Side-chain edits to a nanobody against an octopus phosphatase

The surface covered by the binder lay on phospholysine phosphohistidine inorganic pyrophosphate phosphatase from Octopus. It combined a short hydrophobic strand, helical segments bearing both nonpolar and charged side chains, and a largely polar loop. The binder was a 113-residue nanobody (VHH). All structures and binding effects described here came from computation, and none was measured in an experiment.

Target sequence: MAVTCRAVGYWTNVKGLLLDITGVLYESTNTGGCAIEGSVEAIQRLKNSGIPVRFCTNENAVTKKVLTEKLRKFGFDIECSQIFSPIPAVCSVLGSRGLRPLLLVNPKAAEDFRDIDTSKPNCVIIGDMAEHFTYEVMNEAFQLLKSLSHPVLLALGSSKFYQENGKLVLDSGAYMKVLESACDIEAEVFGKPSPEFFKTALKDMNLKPDEVVMIGDDIVNDIGGAQAVGLRGVQVCTGKFRPENKNHPTVKPDGFAKNLAEAVDRILSNN

Starting nanobody: QVQLQESGGGLVQPGGSLRLSCAASGTTISKNWMGWYRQAPGKERELVASIFTFNITSYAESVEGRFTISRDNVKNTLYLQMNSLKPEDTAMYYCRDGSYNSWGQGTQVTVSS

Here is the predicted structure of the unmutated complex.
Amino acid sequence: MAVTCRAVGYWTNVKGLLLDITGVLYESTNTGGCAIEGSVEAIQRLKNSGIPVRFCTNENAVTKKVLTEKLRKFGFDIECSQIFSPIPAVCSVLGSRGLRPLLLVNPKAAEDFRDIDTSKPNCVIIGDMAEHFTYEVMNEAFQLLKSLSHPVLLALGSSKFYQENGKLVLDSGAYMKVLESACDIEAEVFGKPSPEFFKTALKDMNLKPDEVVMIGDDIVNDIGGAQAVGLRGVQVCTGKFRPENKNHPTVKPDGFAKNLAEAVDRILSNN
Amino acid sequence: QVQLQESGGGLVQPGGSLRLSCAASGTTISKNWMGWYRQAPGKERELVASIFTFNITSYAESVEGRFTISRDNVKNTLYLQMNSLKPEDTAMYYCRDGSYNSWGQGTQVTVSS
């Protein structure tokens, strides 16, 4: 008697979903963005199905509340508690580690640190400060780190640059590297593709990695990051997707979908 | 113990100006992140303006260009300069020291003709 094994698709045994935001739910534009076709309805269908859904983003320039309000304005029926981002992730470890940060972060995100003790700092948190990365700011962070017997640098992202208005501009990862170099330390990076970032979402859903599918537009950070923790990864053909991603040299998605609506349709039809 | 006391509220006509003050004791505010919040009747408390370490500022969209947050490190006092006031700016205004999660008791601003 021969045992026949058939390929398991991304849509079987799905007990939870982890979704990227930008490029999956909506596309960013110079006027604030617009919902991707079918995404609002797809989120409502997921809510009606009772499948746990969480959202993953590397956004750190605004508060989670502001991001939630923006998404609800586009018509998405989501709760702030469903969103996982770098600021809450870093904040969740400060207390148990006895850390009080000097904040090199966007002032528009300050309210997300409201419950954090920042008196007499003994570590540095660095995020998206954009034009506020001045010599004075960097030098104060450097002097603090050099004064510590066990310096700790926590980063809300590690990207060195991004594109804005058709030109490359520095991102917070470049400034993180300045402090790493000057202080001979290595930063702890929060957000995607960090394993702890995905594990935190899994724990919140109370699900095992093989029961959760990550749906994203970034083949490395979303798909590769999720697969490294044992999630299945589904690449959408919206947002950052490019045709050459179907032959990516190192990351092989468990599936592709035209958009979020198609992925959700396939999953709900098979569970 | 951090204590914050707001002052400078009052009644003003539309288009007018007020300057709110927040005198701090029990902390030196020069490097704290500080904020002004407001709460209108029946509404949630909202952040209006903030000033960070390094005097970096941020404003709610509804007040940007009209309000200016600042501090005087000698007097250990936070300010909110409010220009071009509108009836919708009517609220109780609160000072907050975010570094110590401390709040003042508030000062009333009323904009009416």

Residues are numbered sequentially along each chain, without an antibody numbering scheme. In the starting model, the binder's CDR2 lay across target V105, P107, A110, H132, V137 and E140. In CDR1, K31 formed a salt bridge with target E140, and W33 rested against target A110 and R114. Framework Y37 hydrogen-bonded to target E111, while CDR3 reached E111 and the target loop from R114 to S119. Every edit was made in the binder, and each trial was compared with its parent, the best design up to that point.

Trial 1. With F to Y at position 54, in CDR2, predicted binding was weaker. The parent's phenylalanine lay against target V137 and the side chain of E140, whereas the tyrosine variant could not be placed reliably on the target. Tyrosine adds only a hydroxyl, which may have lacked room or a hydrogen-bonding partner in this partly nonpolar site. F54 was retained.

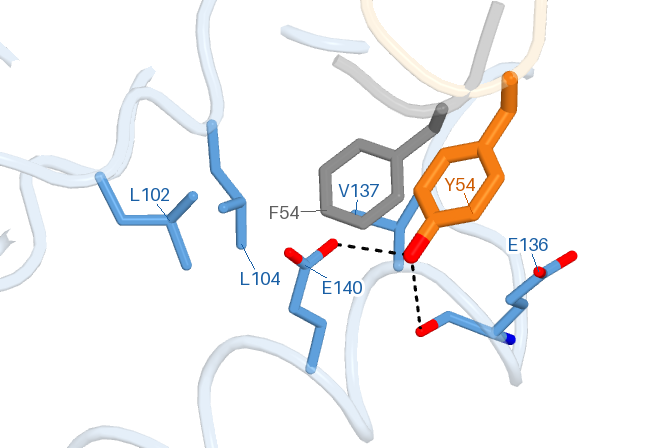
F to Y at position 54 near target L102, L104, V137 and E140, with the old side chain in gray, the new one in orange and target residues in blue. The close-ups each come from a single predicted structure, whose polar contacts are dashed; some don't hold up in repeat predictions, and the text doesn't count them.

Trial 2. The edit I to M at position 56, in CDR2, improved the modelled interface. Isoleucine contacted target P107 and H132; methionine kept both and also reached target M129. Its longer, unbranched side chain probably extended the nonpolar contact to a part of the surface that isoleucine could not cover. This design became the parent.

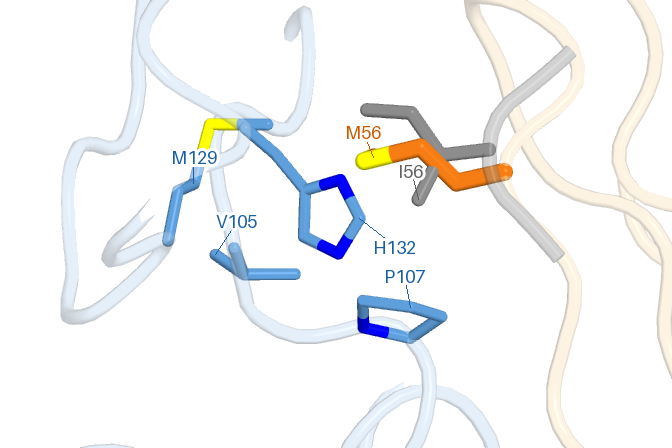
I to M at position 56, with target V105, P107, M129 and H132.

Trial 3. Changing T to V at position 57, in CDR2, left predicted affinity essentially unchanged. Both residues only grazed target P107. They are similar in shape, and exchanging a hydroxyl for a methyl group apparently mattered little so far from close contact. The edit was not carried forward.

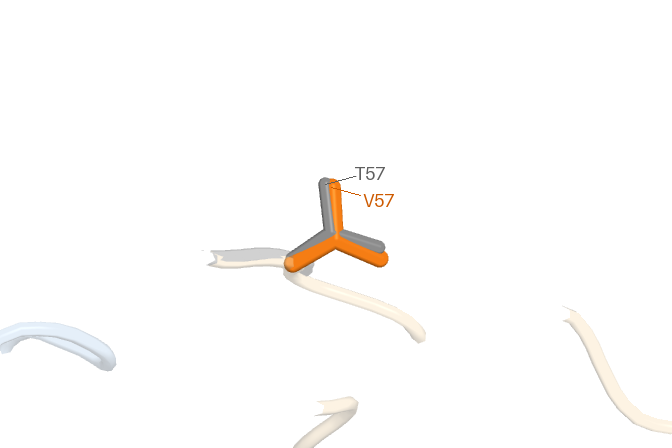
T to V at position 57, with no target residue near enough to be drawn.

Trial 4. The edit F to H at position 54 was strongly disfavored by the calculation. In the current parent, F54 contacted target L104 as well as V137 and E140, but the histidine variant gave no dependable binding arrangement. Histidine retains a flat ring, though a smaller and more polar one, which was probably a poor match for the leucine and valine. The parent was kept.

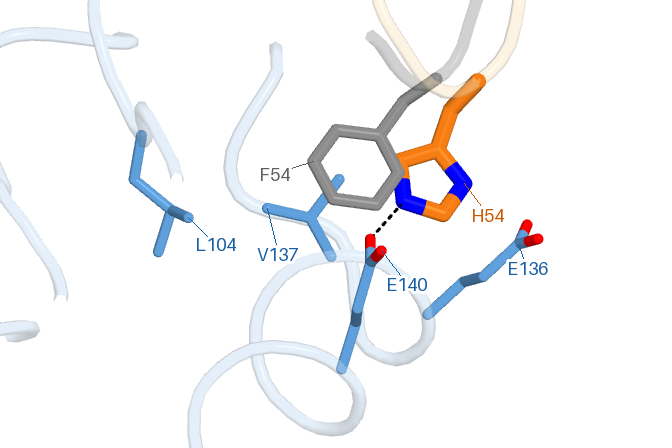
F to H at position 54, with target L104, E136, V137 and E140.

Trial 5. After F to V at position 54, predicted affinity decreased sharply. The position of the binder again became uncertain, so no new contacts could be assigned. Valine is nonpolar but short, and probably could not span target L104, V137 and E140. Taken with the tyrosine and histidine results, this suggested that the site needed both the size and the nonpolar character of phenylalanine, which stayed in place.

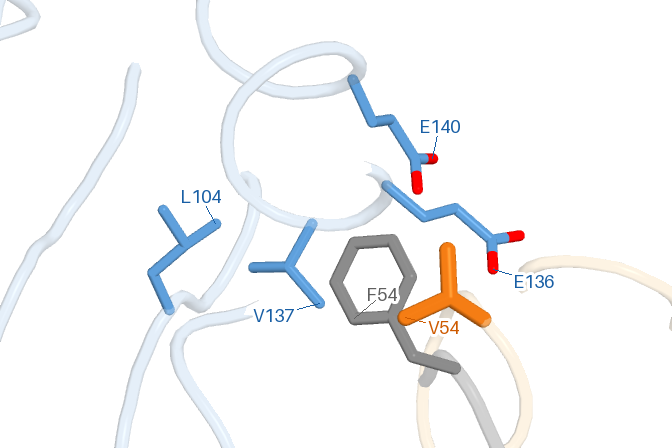
F to V at position 54, with target L104, E136, V137 and E140.

Trial 6. The variant with N to D at position 101, in CDR3, was predicted to bind much more weakly. Asparagine had made only marginal contact with target R114, and the aspartate variant had no well-defined placement. The loss of so slight a contact did not explain the result. Although aspartate might have been expected to pair with the arginine, the same target loop carries D115 and D117, so charge repulsion was one possible cause. The edit was discarded.

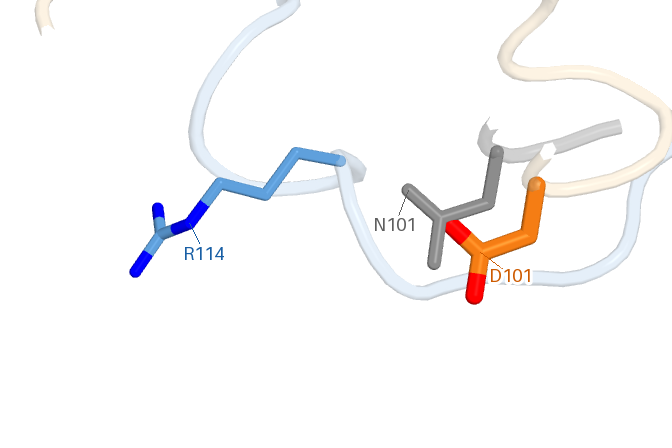
N to D at position 101, with target R114.

Trial 7. Predicted binding became stronger with G to F at position 98, in CDR3. Glycine had only brushed target R114 and I116, whereas the new ring lay against R114. An aromatic face suits arginine, offering both nonpolar contact and a possible cation–π interaction.

The interface also shifted elsewhere. Binder W33 gained contact with target F113, F54 reached target L102, and R96 formed a salt bridge with target D115, while the K31 salt bridge to target E140 and the Y37 hydrogen bond to target E111 were lost. The benefit may therefore have come partly from a resettling of the whole binder. This design became the parent.

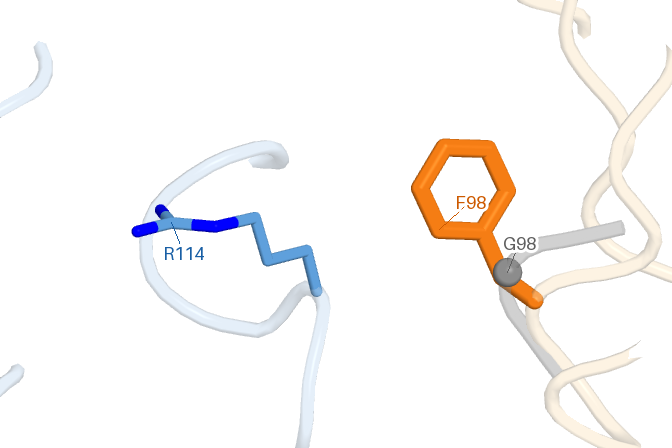
G to F at position 98, with target R114.

Trial 8. The calculation favored S to T at position 99, in CDR3. In the parent, serine sat at the fringe of target D117, T118 and S119; threonine made firmer contact with S119. It keeps a hydroxyl suited to this polar loop, and its extra methyl group plausibly filled a small gap. T99 was carried forward.

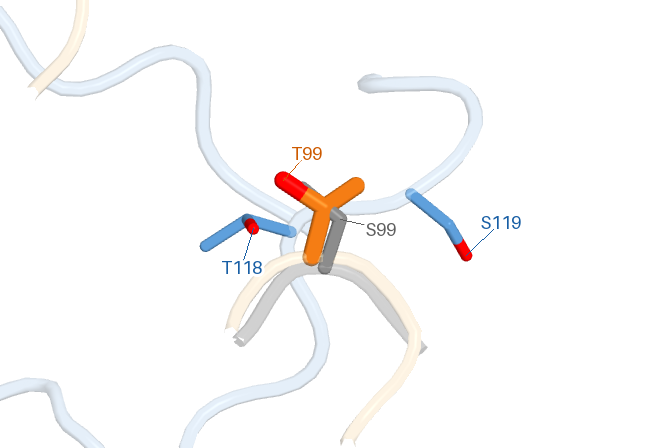
S to T at position 99, with target T118 and S119.

Trial 9. With W to V at position 33, in CDR1, the modelled interface deteriorated severely. Tryptophan had covered target A110, F113 and R114, while valine held no lasting contact with the target. Binder L47, in the framework, also lost its contact with target E111.

Other contacts appeared: Y37 and T99 hydrogen-bonded to target E111 and T118, respectively, and S58 met target K108. These did not compensate, which suggested that the broad indole surface was central to the interface. W33 was retained.

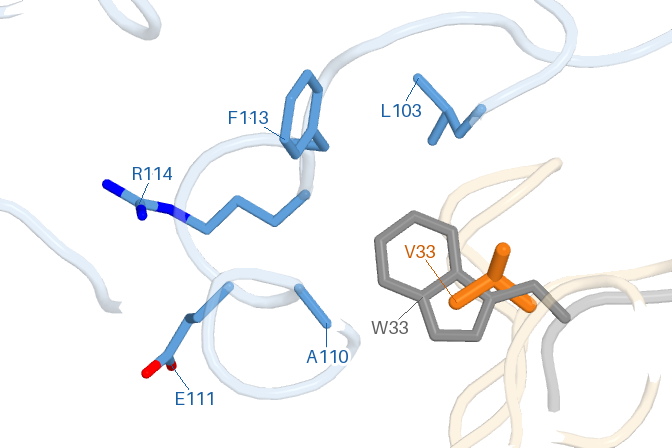
W to V at position 33, with target L103, A110, E111, F113 and R114.

Trial 10. The edit F to L at position 52, in CDR2, made no appreciable difference to predicted binding. Phenylalanine contacted target L103, V105, P107 and A110, and leucine kept only P107 and A110. Meanwhile, binder W33 reached L103 and K31 recovered its salt bridge with target E140, which may have offset the loss. This site thus appeared to accept a nonpolar side chain without a ring. The parent remained unchanged.

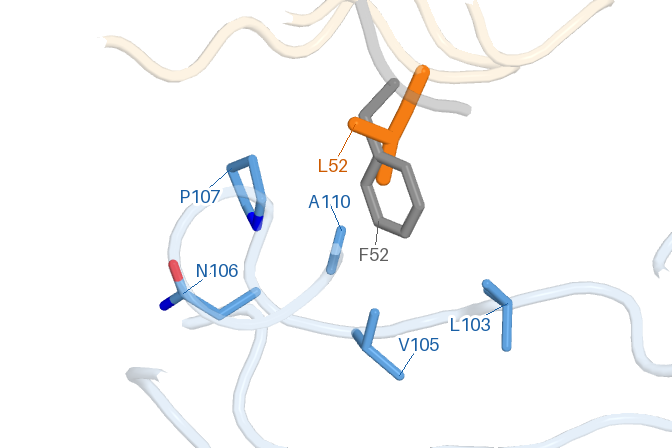
F to L at position 52, with target L103, V105, P107 and A110.

Trial 11. For Y to I at position 100, in CDR3, predicted affinity stayed about level. Tyrosine rested against target S119, and isoleucine did not engage the target consistently. The contact between the ring and this small polar residue seemed to contribute little. The edit was not adopted.

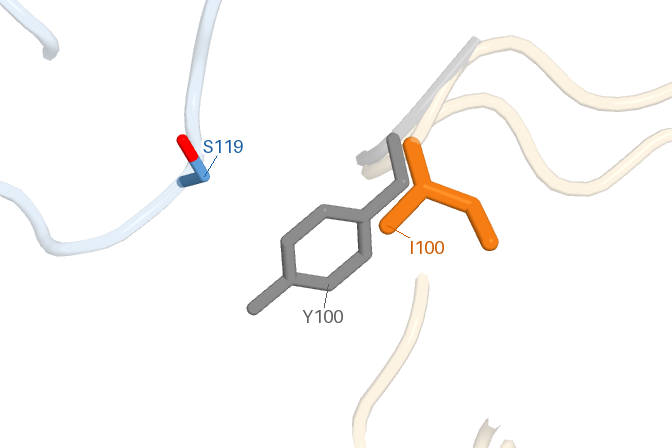
Y to I at position 100, with target S119.

Trial 12. A variant combining F to M at position 52, S to N at position 58 and N to Q at position 101 was predicted to bind more tightly. In CDR2, M52 kept the phenylalanine's contacts with target L103, P107 and A110 but lost V105, and N58 added target K108 to the serine's contact with P107. In CDR3, N101 had lacked a persistent partner, whereas Q101 hydrogen-bonded to the backbone of target R114 and I116 and lay against D115. The K31 salt bridge with target E140 returned, and W33 gained target L103.

Glutamine's extra methylene plausibly brought a neutral amide within reach of the loop backbone. However, none of these edits was tested alone, so the improvement could not be assigned to any one of them. All three entered the new parent.

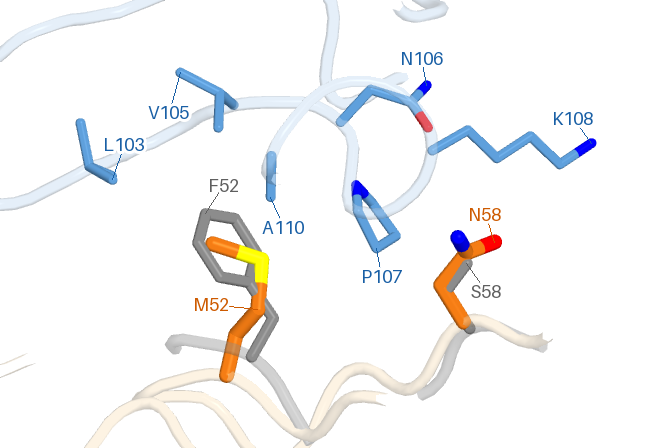
F to M at position 52 and S to N at position 58, with target L103, V105, P107, K108 and A110.

Trial 13. Together, T to G at position 53, R to G at position 96 and T to I at position 99 made predicted binding far weaker. In the parent, T53 of CDR2 only skimmed target L102. In CDR3, R96 lay along target R114, hydrogen-bonded to its backbone and formed a salt bridge with target D115, while T99 contacted target S119.

The variant could not be positioned with any certainty. The edits removed a positive charge and a hydroxyl facing the polar loop, and the glycines may have loosened the binder's own structure, but these effects were not separable. All three edits were dropped.

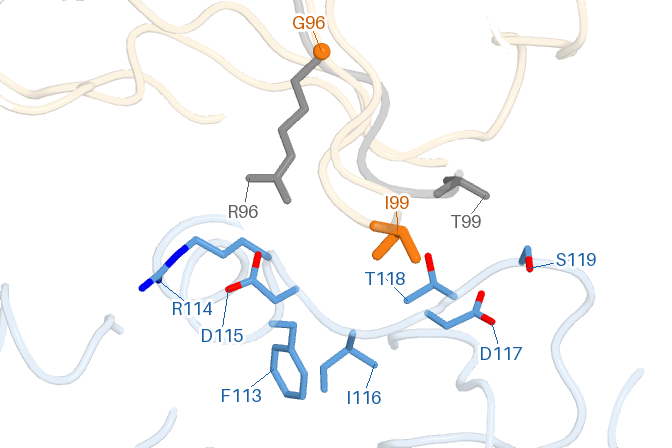
T to I at position 99 and R to G at position 96, with the variant laid onto the parent's pose beside the target stretch from F113 to S119.

Trial 14. The edit R to K at position 96 was neither favored nor disfavored by the calculation. Lysine kept the positive charge but lost the backbone hydrogen bond to target R114 and the salt bridge to target D115, retaining only a faint contact with R114. Those specific interactions therefore appeared dispensable in this parent, although a general benefit from positive charge remained possible. R96 was kept.

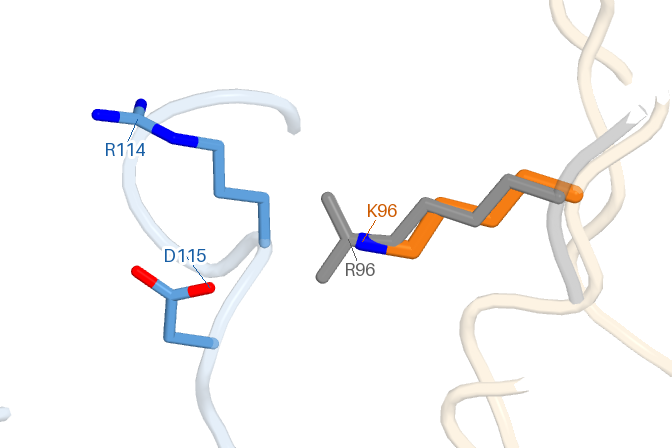
R to K at position 96, with target R114 and D115.

Trial 15. Predicted affinity hardly moved with Y to S at position 100. Serine did not maintain the tyrosine's contact with target S119, and binder R96 also lost its interactions with target R114 and D115. The result agreed with the isoleucine and lysine trials, suggesting that neither set of contacts was decisive. Y100 stayed in the design.

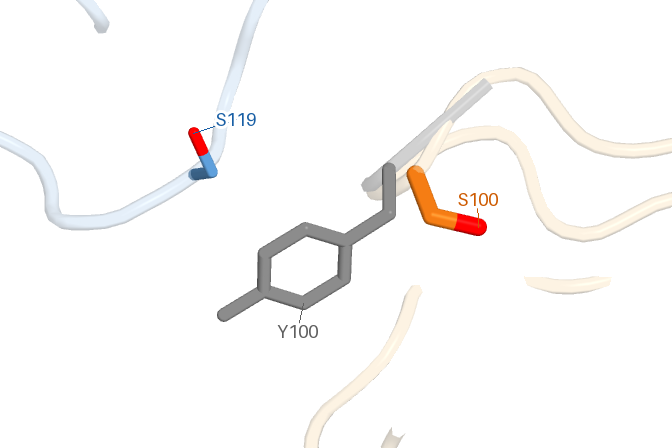
Y to S at position 100, with target S119.

Trial 16. Following N to D at position 58, the modelled interface was about as good as the parent's. Both side chains contacted target P107 and K108. Aspartate placed a negative charge beside the lysine, but no salt bridge was seen, perhaps because the lysine's flexible tip remained in solvent. The edit was not taken up.

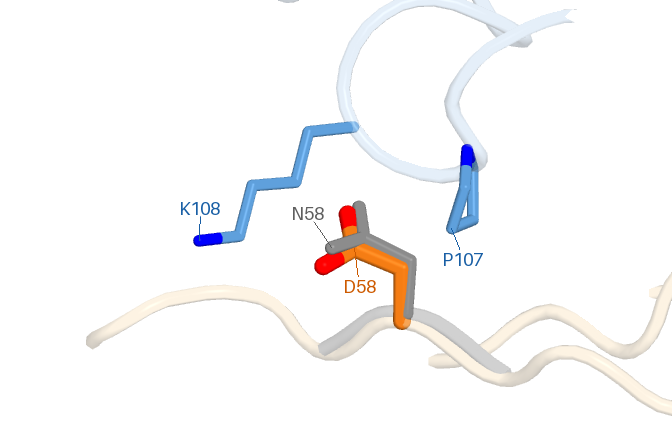
N to D at position 58, with target P107 and K108.

The best design overall was the one from trial 12. It carried M52, M56, N58, F98, T99 and Q101 in place of the starting residues. It was predicted to bind much more tightly than the starting nanobody, and its interface was modelled with confidence.

Final nanobody: QVQLQESGGGLVQPGGSLRLSCAASGTTISKNWMGWYRQAPGKERELVASIMTFNMTNYAESVEGRFTISRDNVKNTLYLQMNSLKPEDTAMYYCRDFTYQSWGQGTQVTVSS

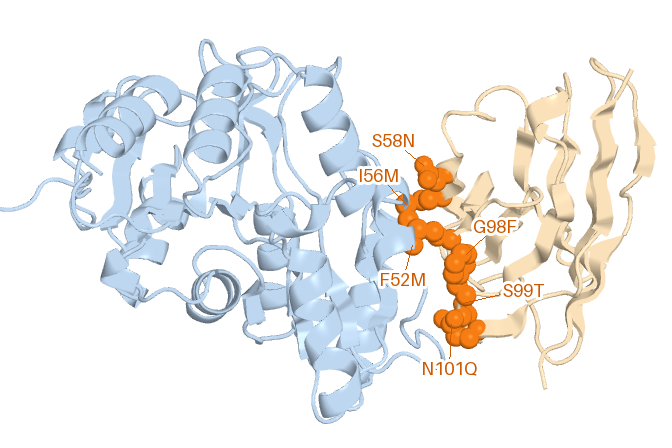
The whole final complex, with the target in pale blue, the binder in pale orange and the side chains that differ from the start as orange spheres.

For this target, the predictions favored large hydrophobic side chains at the core of the interface. Binder W33 covered target L103, A110, F113 and R114, and binder F54 covered target L102, L104, V137 and E140; every replacement tried at these positions was disfavored. Around them, the calculation preferred a long, flexible nonpolar residue at position 56 to reach target M129, an aromatic ring at 98 against target R114, and threonine at 99 beside target S119. Position 52 accepted phenylalanine or leucine over target P107 and A110, and held methionine in the best design.

A neutral amide at position 101, able to reach the target loop's backbone, was part of a favored combination, as was asparagine at 58. Positions 57 and 100 tolerated the replacements tried, as did 58 with aspartate and 96 with lysine. The predictions argued against shrinking W33 or F54 to valine, adding polarity at 54, placing aspartate at 101 near the acidic loop, and combining glycines at 53 and 96 with isoleucine at 99.